Biochemist: The residue that stands out at this site is an arginine on a target helix, among hydrophobic neighbours. The target is a BLUF domain-containing protein from Leeuwenhoekiella sp., or possibly one domain of it, and the design is a 66-residue minibinder.

Target: MEVLHTICYISKANPSLSEDEIQLLFEQVNQCNQVLGITGFLTYSFGRFFQVLEGNPKHILPLFENKIKEDQRHTEIFEVYNRSTPHQVFLKYNSKFKVVTQKEELQNIEKYLLAHRAAENSEKISRLLKPFLFFD

Starting binder: NKKKKKKKKKKINEEFMDKFIKYYMILNNVGFKEESLKEYDKEFEKMKKERKKKMKEVEEEFEKLQ

In silico complex, binder last:
Amino acid sequence: MEVLHTICYISKANPSLSEDEIQLLFEQVNQCNQVLGITGFLTYSFGRFFQVLEGNPKHILPLFENKIKEDQRHTEIFEVYNRSTPHQVFLKYNSKFKVVTQKEELQNIEKYLLAHRAAENSEKISRLLKPFLFFD
Amino acid sequence: NKKKKKKKKKKINEEFMDKFIKYYMILNNVGFKEESLKEYDKEFEKMKKERKKKMKEVEEEFEKLQ
């Protein structure tokens, strides 16, 4: 029986990042996570990164500990959720990890999470999405 | 003037994002119980209204400079 893992974090983007550097970061994260079979999403607004990673702990844990936490492009990493989980919640929503910058797509994620409230992480994730949806 | 307006709006959004995250961290520490979720929804609606008010004040400020 394979055990899966979920990490949800919010962080402060380095204020020196240009728009081009942020776009490069999005491409790098999307490529890496898709290759590793990680589901979830990354969004960015108002100087904050918000990311959910779901998948194989053999990929998730080293990625978070050795790359994400050491990445100089952000600081003040707050781990909202970091534990073993029985399912990839986002697998049925999107078969691939996705960088999400469109408000409509964030709204679809919120609706999906509300439909799947049985998972504790779904409540935490949906509530943290609110400012990304409503602060324009 | 457009550059200054955008910068002021960006700063307001960052302030309200920081305020929200501070509040969210407090709630996350005490747990997401039904009573806490009701209080969270109320507080978030207050933040939305406060933010909108400050954004309107910025629009009016720069309209007077026209």

Structural biologist: That is the target's R127, which both binder helices reach, as does the loop between them. Every structure and every shift in binding we discuss is computed, not measured.

Biochemist: Would L37P with K48R likely compromise the binder's hold?

Structural biologist: Yes, probably severely. In the starting binder, L37 rests against the target's R127 and K48 against its F134, but the variant cannot be placed reliably. Proline may break the second helix, though the two changes are not separated.

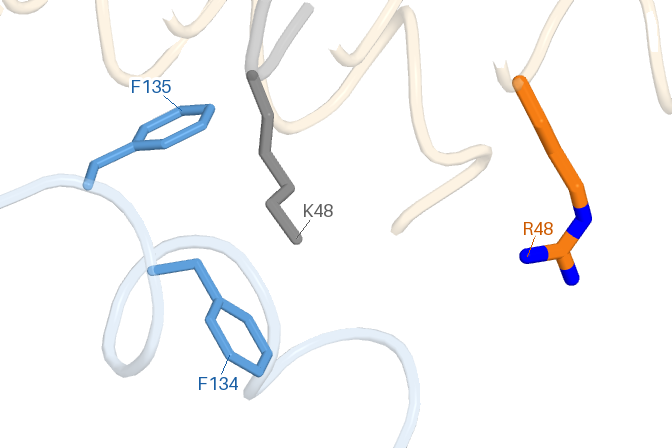
K48R, laid onto the earlier design's pose near target F134 and F135, with the old side chain gray, the new one orange and target residues blue. Dashes in these pictures mark polar contacts in a single prediction; the text goes by what most predictions agree on, which may be fewer bonds.

Biochemist: Does F20P with R51M improve binding?

Structural biologist: No, predicted binding is worse. Binder position 20 keeps the target's P131 but loses L128, and proline may strain the first helix. Methionine at 51 lies against target F134 and F135 but cannot form arginine's salt bridge to D136.

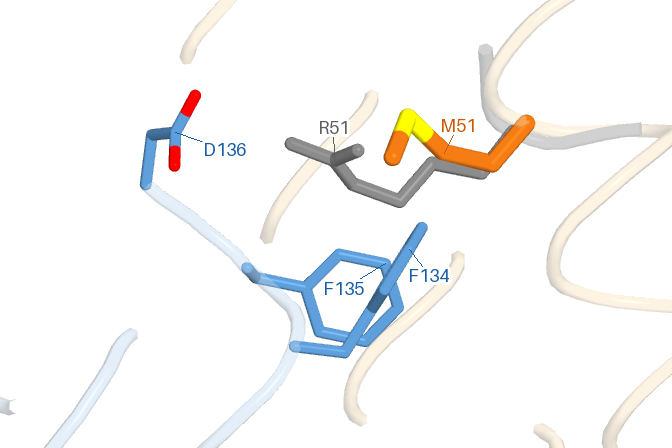
R51M beside target F134, F135 and D136.

Biochemist: Does L37K with K48N disrupt association?

Structural biologist: No, association is predicted to improve. The binder's K37 still lies along the target's R127 and adds a salt bridge to E123, while position 48 moves from target F134 to F135. The added charge pair may help, but neither change is isolated. Both carry forward in the best design so far.

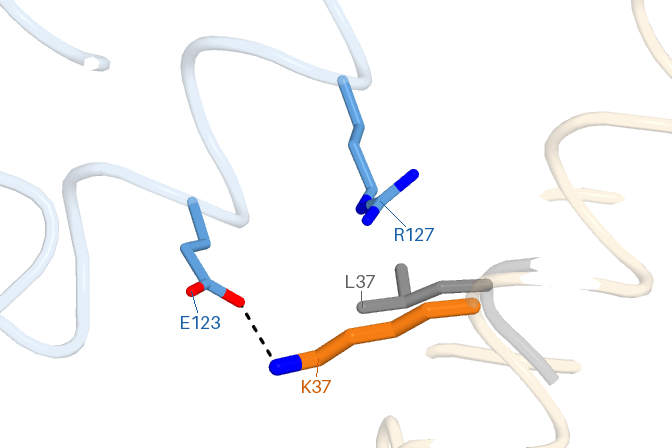
L37K beside target E123 and R127.

Biochemist: Is binding preserved, improved or reduced following M17F?

Structural biologist: Reduced, in the prediction. The binder's M17 nestles among the target's F46, R48, P131 and F132. Phenylalanine keeps these and adds F135, but binder F20 loses target L128 and binder Y24 loses target F78. The rigid ring may nudge the helix out of place.

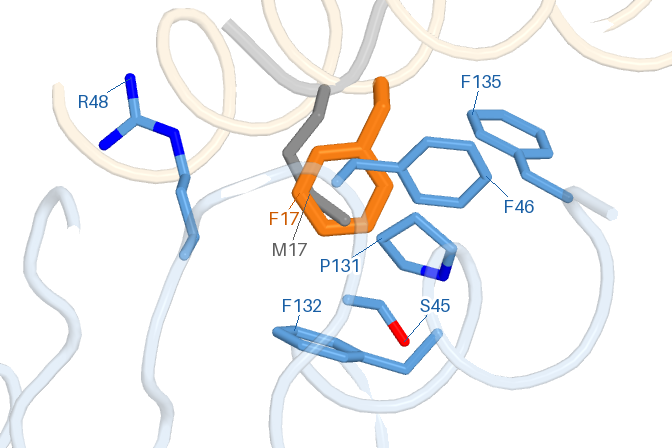
M17F among target F46, R48, P131, F132 and F135.

Biochemist: Would F20Q with Y40G weaken the hold?

Structural biologist: Yes, it probably would. Glutamine at 20 loses the target's L128, and glycine gives up the packing and backbone hydrogen bond that the binder's Y40 makes with target R127. The binder shifts, and its Y24 loses target F78, V80 and a hydrogen bond to the K124 backbone.

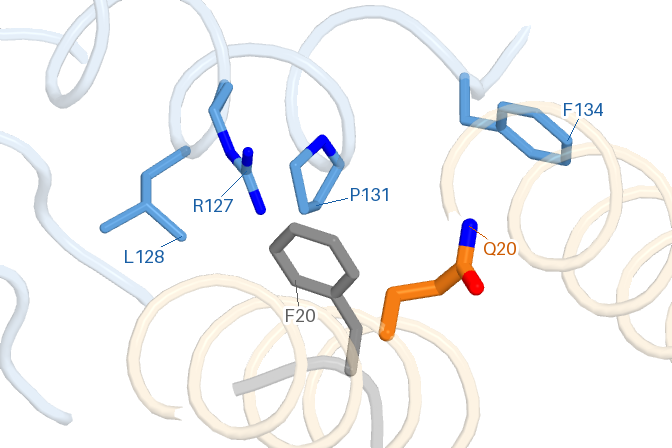
F20Q near target R127, L128, P131 and F134.

Biochemist: Does K37V improve binding?

Structural biologist: No, it is predicted to be roughly neutral. Valine only grazes the target's E123 and R127, so the lysine's salt bridge looks dispensable. A new one, from binder D41 to target K130, may compensate. We keep K37.

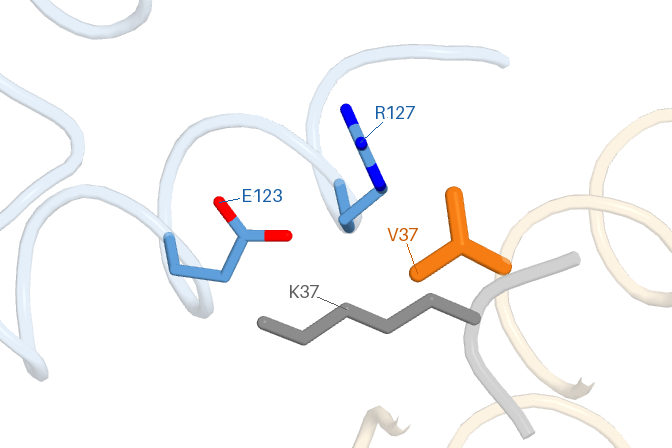
K37V beside target E123 and R127.

Biochemist: Does E14P with M17Q disrupt association?

Structural biologist: Yes, heavily, by the prediction. The binder's E14 leans on the target's F46 and its M17 fills a largely hydrophobic patch, but the variant has no dependable placement. A proline within the helix and a polar amide in that patch are both plausible causes.

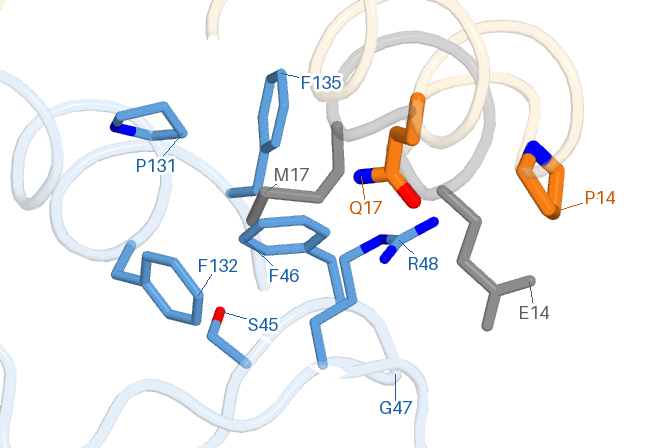
E14P and M17Q near target F46, R48, P131 and F132.

Biochemist: How does binding fare following F20L with I21L?

Structural biologist: It is predicted to fall. Leucine at 21 keeps the target's I10 and R48, but leucine at 20 misses L128. The binder's Y24 also loses target V80, R127 and its hydrogen bond to K124. Even these conservative changes seem to unsettle the first helix.

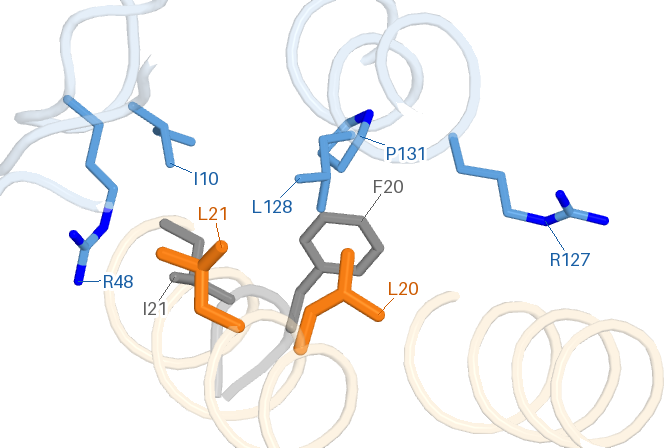
F20L and I21L near target I10, R48, L128 and P131.

Biochemist: Would R51T compromise the hold?

Structural biologist: Yes, the expected loss is large. The binder's R51 hydrogen-bonds to the target's F134 backbone and lies against F135; with threonine, the binding position becomes uncertain. The earlier methionine variant still found a position, so length may matter here.

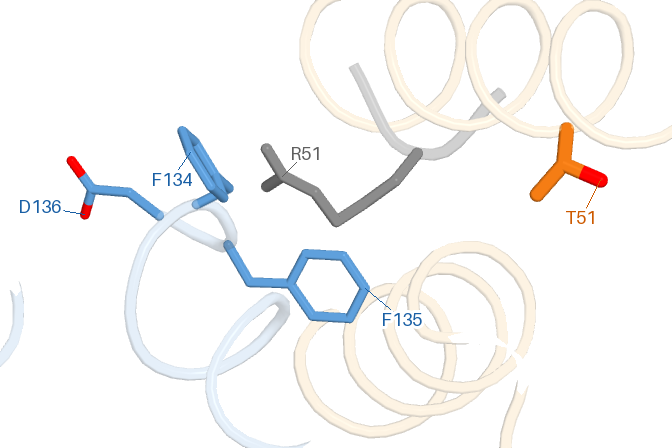
R51T, laid onto the earlier design's pose near target F134, F135 and D136.

Biochemist: Does F32G improve binding?

Structural biologist: No, computed binding is about level. Glycine removes the binder loop's contact with the target's R127, and the salt bridge from binder D41 to that arginine goes too. The contacts don't explain why this costs so little. F32 stays.

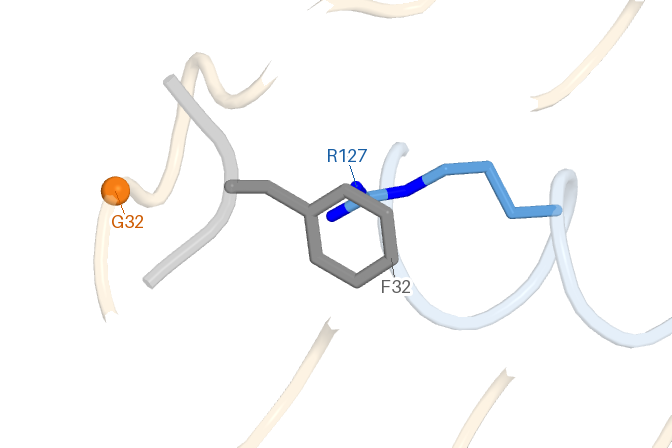
F32G beside target R127.

Biochemist: Does M25I with N28M disrupt association?

Structural biologist: No, the prediction has it strengthened. Isoleucine at 25 keeps the target's F78. Methionine at 28 gives up asparagine's hydrogen bond to target K124 but spans F78, V80 and K124. Covering that greasy strand surface may outweigh contacts lost elsewhere, including binder F20 with target L128. The pair shares the credit and enters the best design so far.

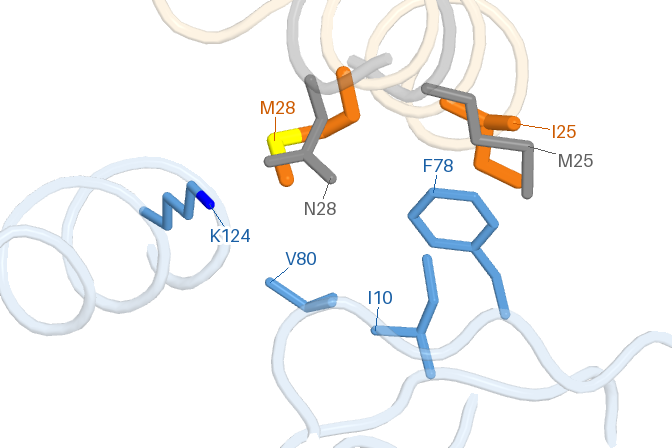
M25I and N28M near target F78, V80 and K124.

Biochemist: Is binding preserved, improved or reduced following F32Q with Y40P?

Structural biologist: Sharply reduced, as modelled. Binder F32 and Y40 both flank the target's R127, and the variant yields no trustworthy complex. Since glycine was tolerated at 32, I suspect the proline, which removes tyrosine's hydrogen bond and may kink the helix.

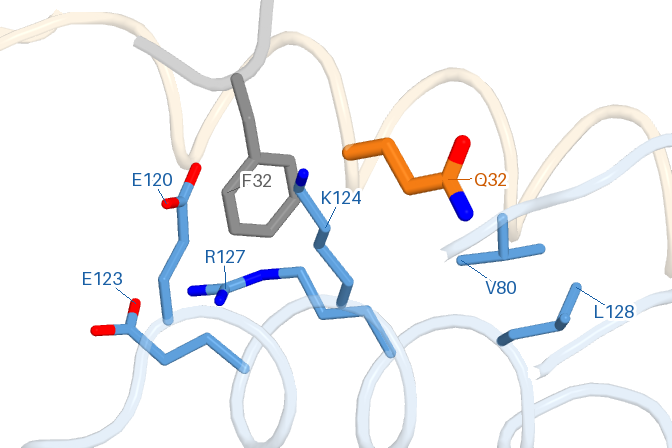
F32Q, laid onto the earlier design's pose near target E123, K124 and R127.

Biochemist: Would F44I loosen the hold?

Structural biologist: Unlikely; it would probably tighten a great deal. Isoleucine keeps the target's K130 and F134 and lets go of P131, while binder F20 gains target F134 and binder N13 gains target F135. A smaller side chain may let the helices settle better, though the contacts alone don't explain so large a gain. This becomes the best design so far.

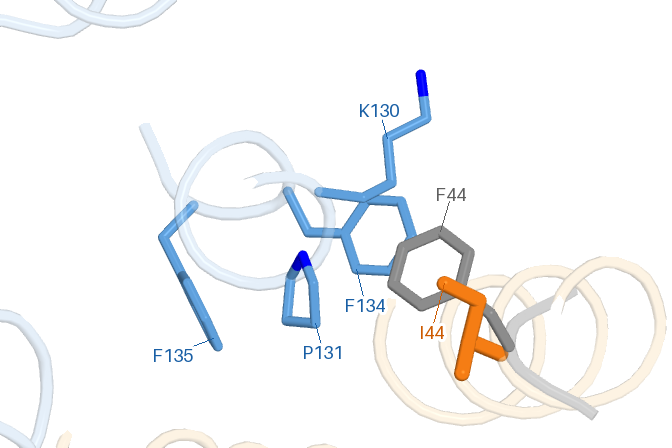
F44I near target K130, P131, F134 and F135.

Biochemist: Does Y24F with K38E improve binding?

Structural biologist: No, it is predicted to worsen it. Phenylalanine keeps the target's V80, R127 and L128 but lacks the hydroxyl that bonds to the K124 backbone. Binder position 38 has no lasting target contact either way, so any effect of its charge reversal would be indirect.

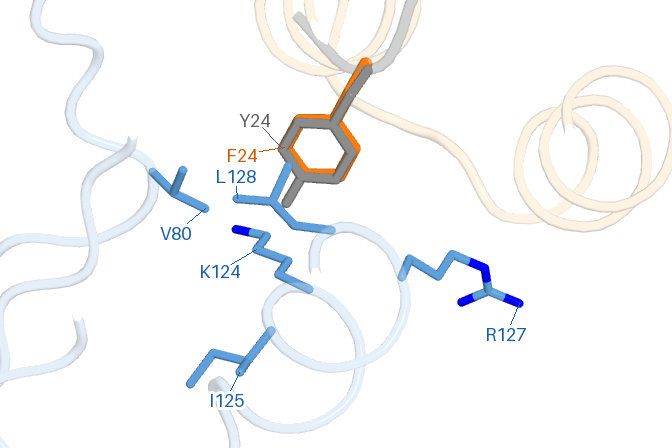
Y24F near target V80, K124, R127 and L128.

Biochemist: Does E14Y with Y24F disrupt association?

Structural biologist: No, predicted association is essentially unaffected. The hydrogen bond at binder position 24 goes again, while tyrosine at 14 keeps the target's F46, adds G47 and hydrogen-bonds to its Y44. Either that compensates or the lost bond matters little. Neither change is kept.

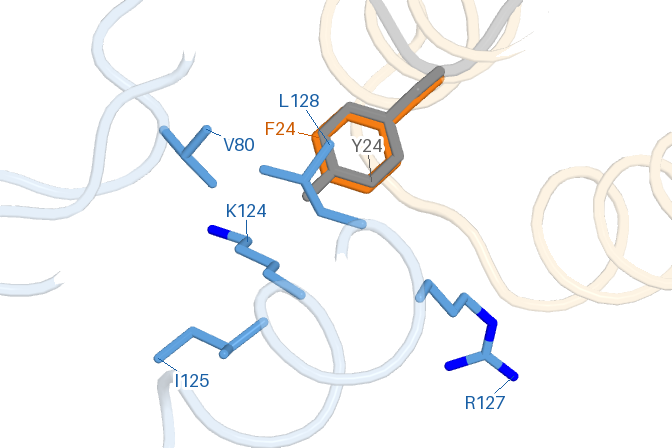
Y24F, from the variant with E14Y, near target V80, K124, R127 and L128.

Biochemist: What happens to binding following I21V?

Structural biologist: It is predicted to be preserved. Valine is one carbon smaller yet still meets the target's I10 and R48, so the extra methyl seems to add little. I21 remains.

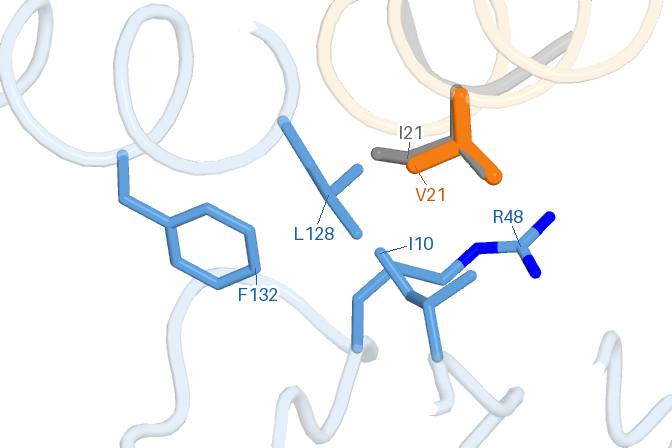
I21V beside target I10 and R48.

Biochemist: Would E14L compromise the hold?

Structural biologist: Unlikely; it probably stays the same. Leucine rests on the target's F46 as glutamate does, suggesting that this contact needs no charge. We keep E14.

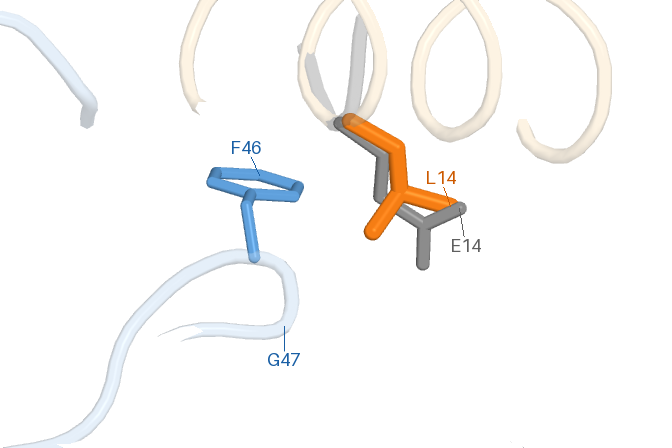
E14L beside target F46 and G47.

Biochemist: Does I21V with Y24F improve binding?

Structural biologist: No, it is roughly neutral in the prediction. Valine keeps its partners, and phenylalanine touches the target's V80, K124, R127 and L128 without the hydrogen bond. With I21V neutral alone, the hydroxyl looks optional, and the earlier loss may owe something to K38E. Neither change carries forward.

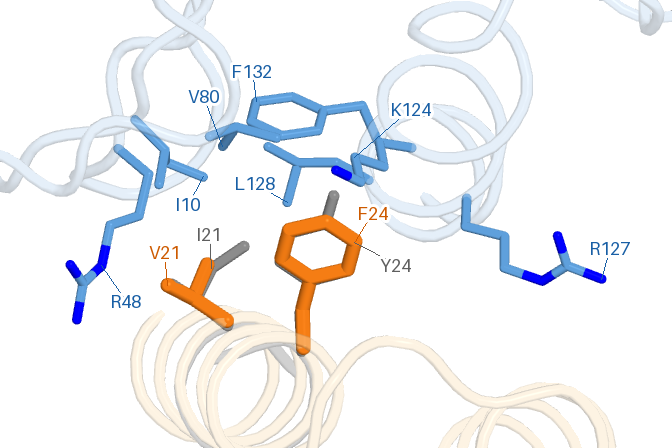
I21V and Y24F near target I10, R48, V80, K124, R127 and L128.

Biochemist: Does K10R with N13Y disrupt association?

Structural biologist: Yes, it is predicted to weaken. Binder position 10 still meets the target's F46, and position 13 its F46 and F135, so the contacts offer no explanation.

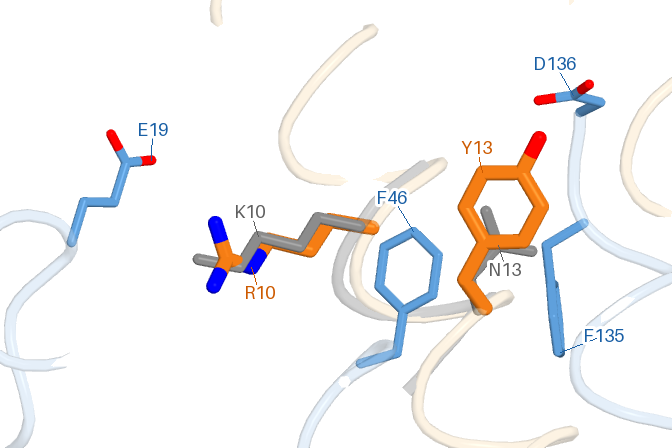
K10R and N13Y near target F46 and F135.

Biochemist: Which design is best overall?

Structural biologist: The one combining M25I, N28M, L37K, F44I and K48N. Its interface is confidently modelled, and its predicted binding is far better than the starting design's.

Final binder: NKKKKKKKKKKINEEFMDKFIKYYIILMNVGFKEESKKEYDKEIEKMNKERKKKMKEVEEEFEKLQ

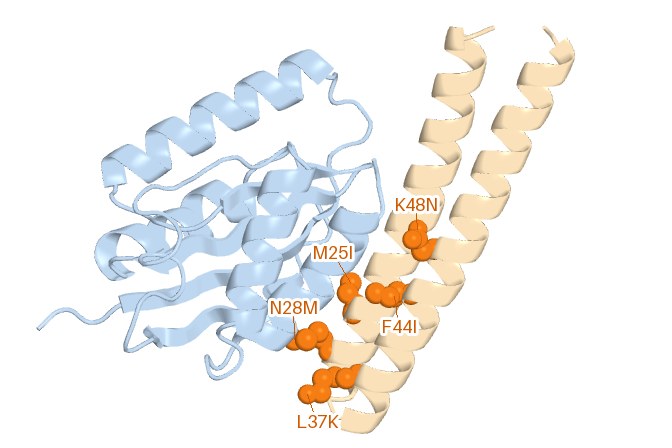
The whole final complex, target pale blue and binder pale orange, with side chains that differ from the start as orange spheres.

Biochemist: So what does this target want from a binder?

Structural biologist: The predictions favor a hydrophobic face on the binder's first helix: flexible methionine at 17 by the target's P131 and F132, phenylalanine at 20 by P131, isoleucine or valine at 21 by I10, an aromatic ring at 24 by L128, and isoleucine at 25 with methionine at 28 over F78. Binder D18 pairs with target R48, though no variant tests it.

On the second helix, they favor keeping tyrosine at 40 against the target's R127, compact isoleucine at 44 by K130 and F134, and a long arginine at 51 reaching F134 and F135. Binder positions 14, 32 and 37 tolerate some variety. They disfavor phenylalanine at 17 and threonine at 51. Every variant that replaces binder F20 or puts proline in a helix also fares worse, although each carries a second change.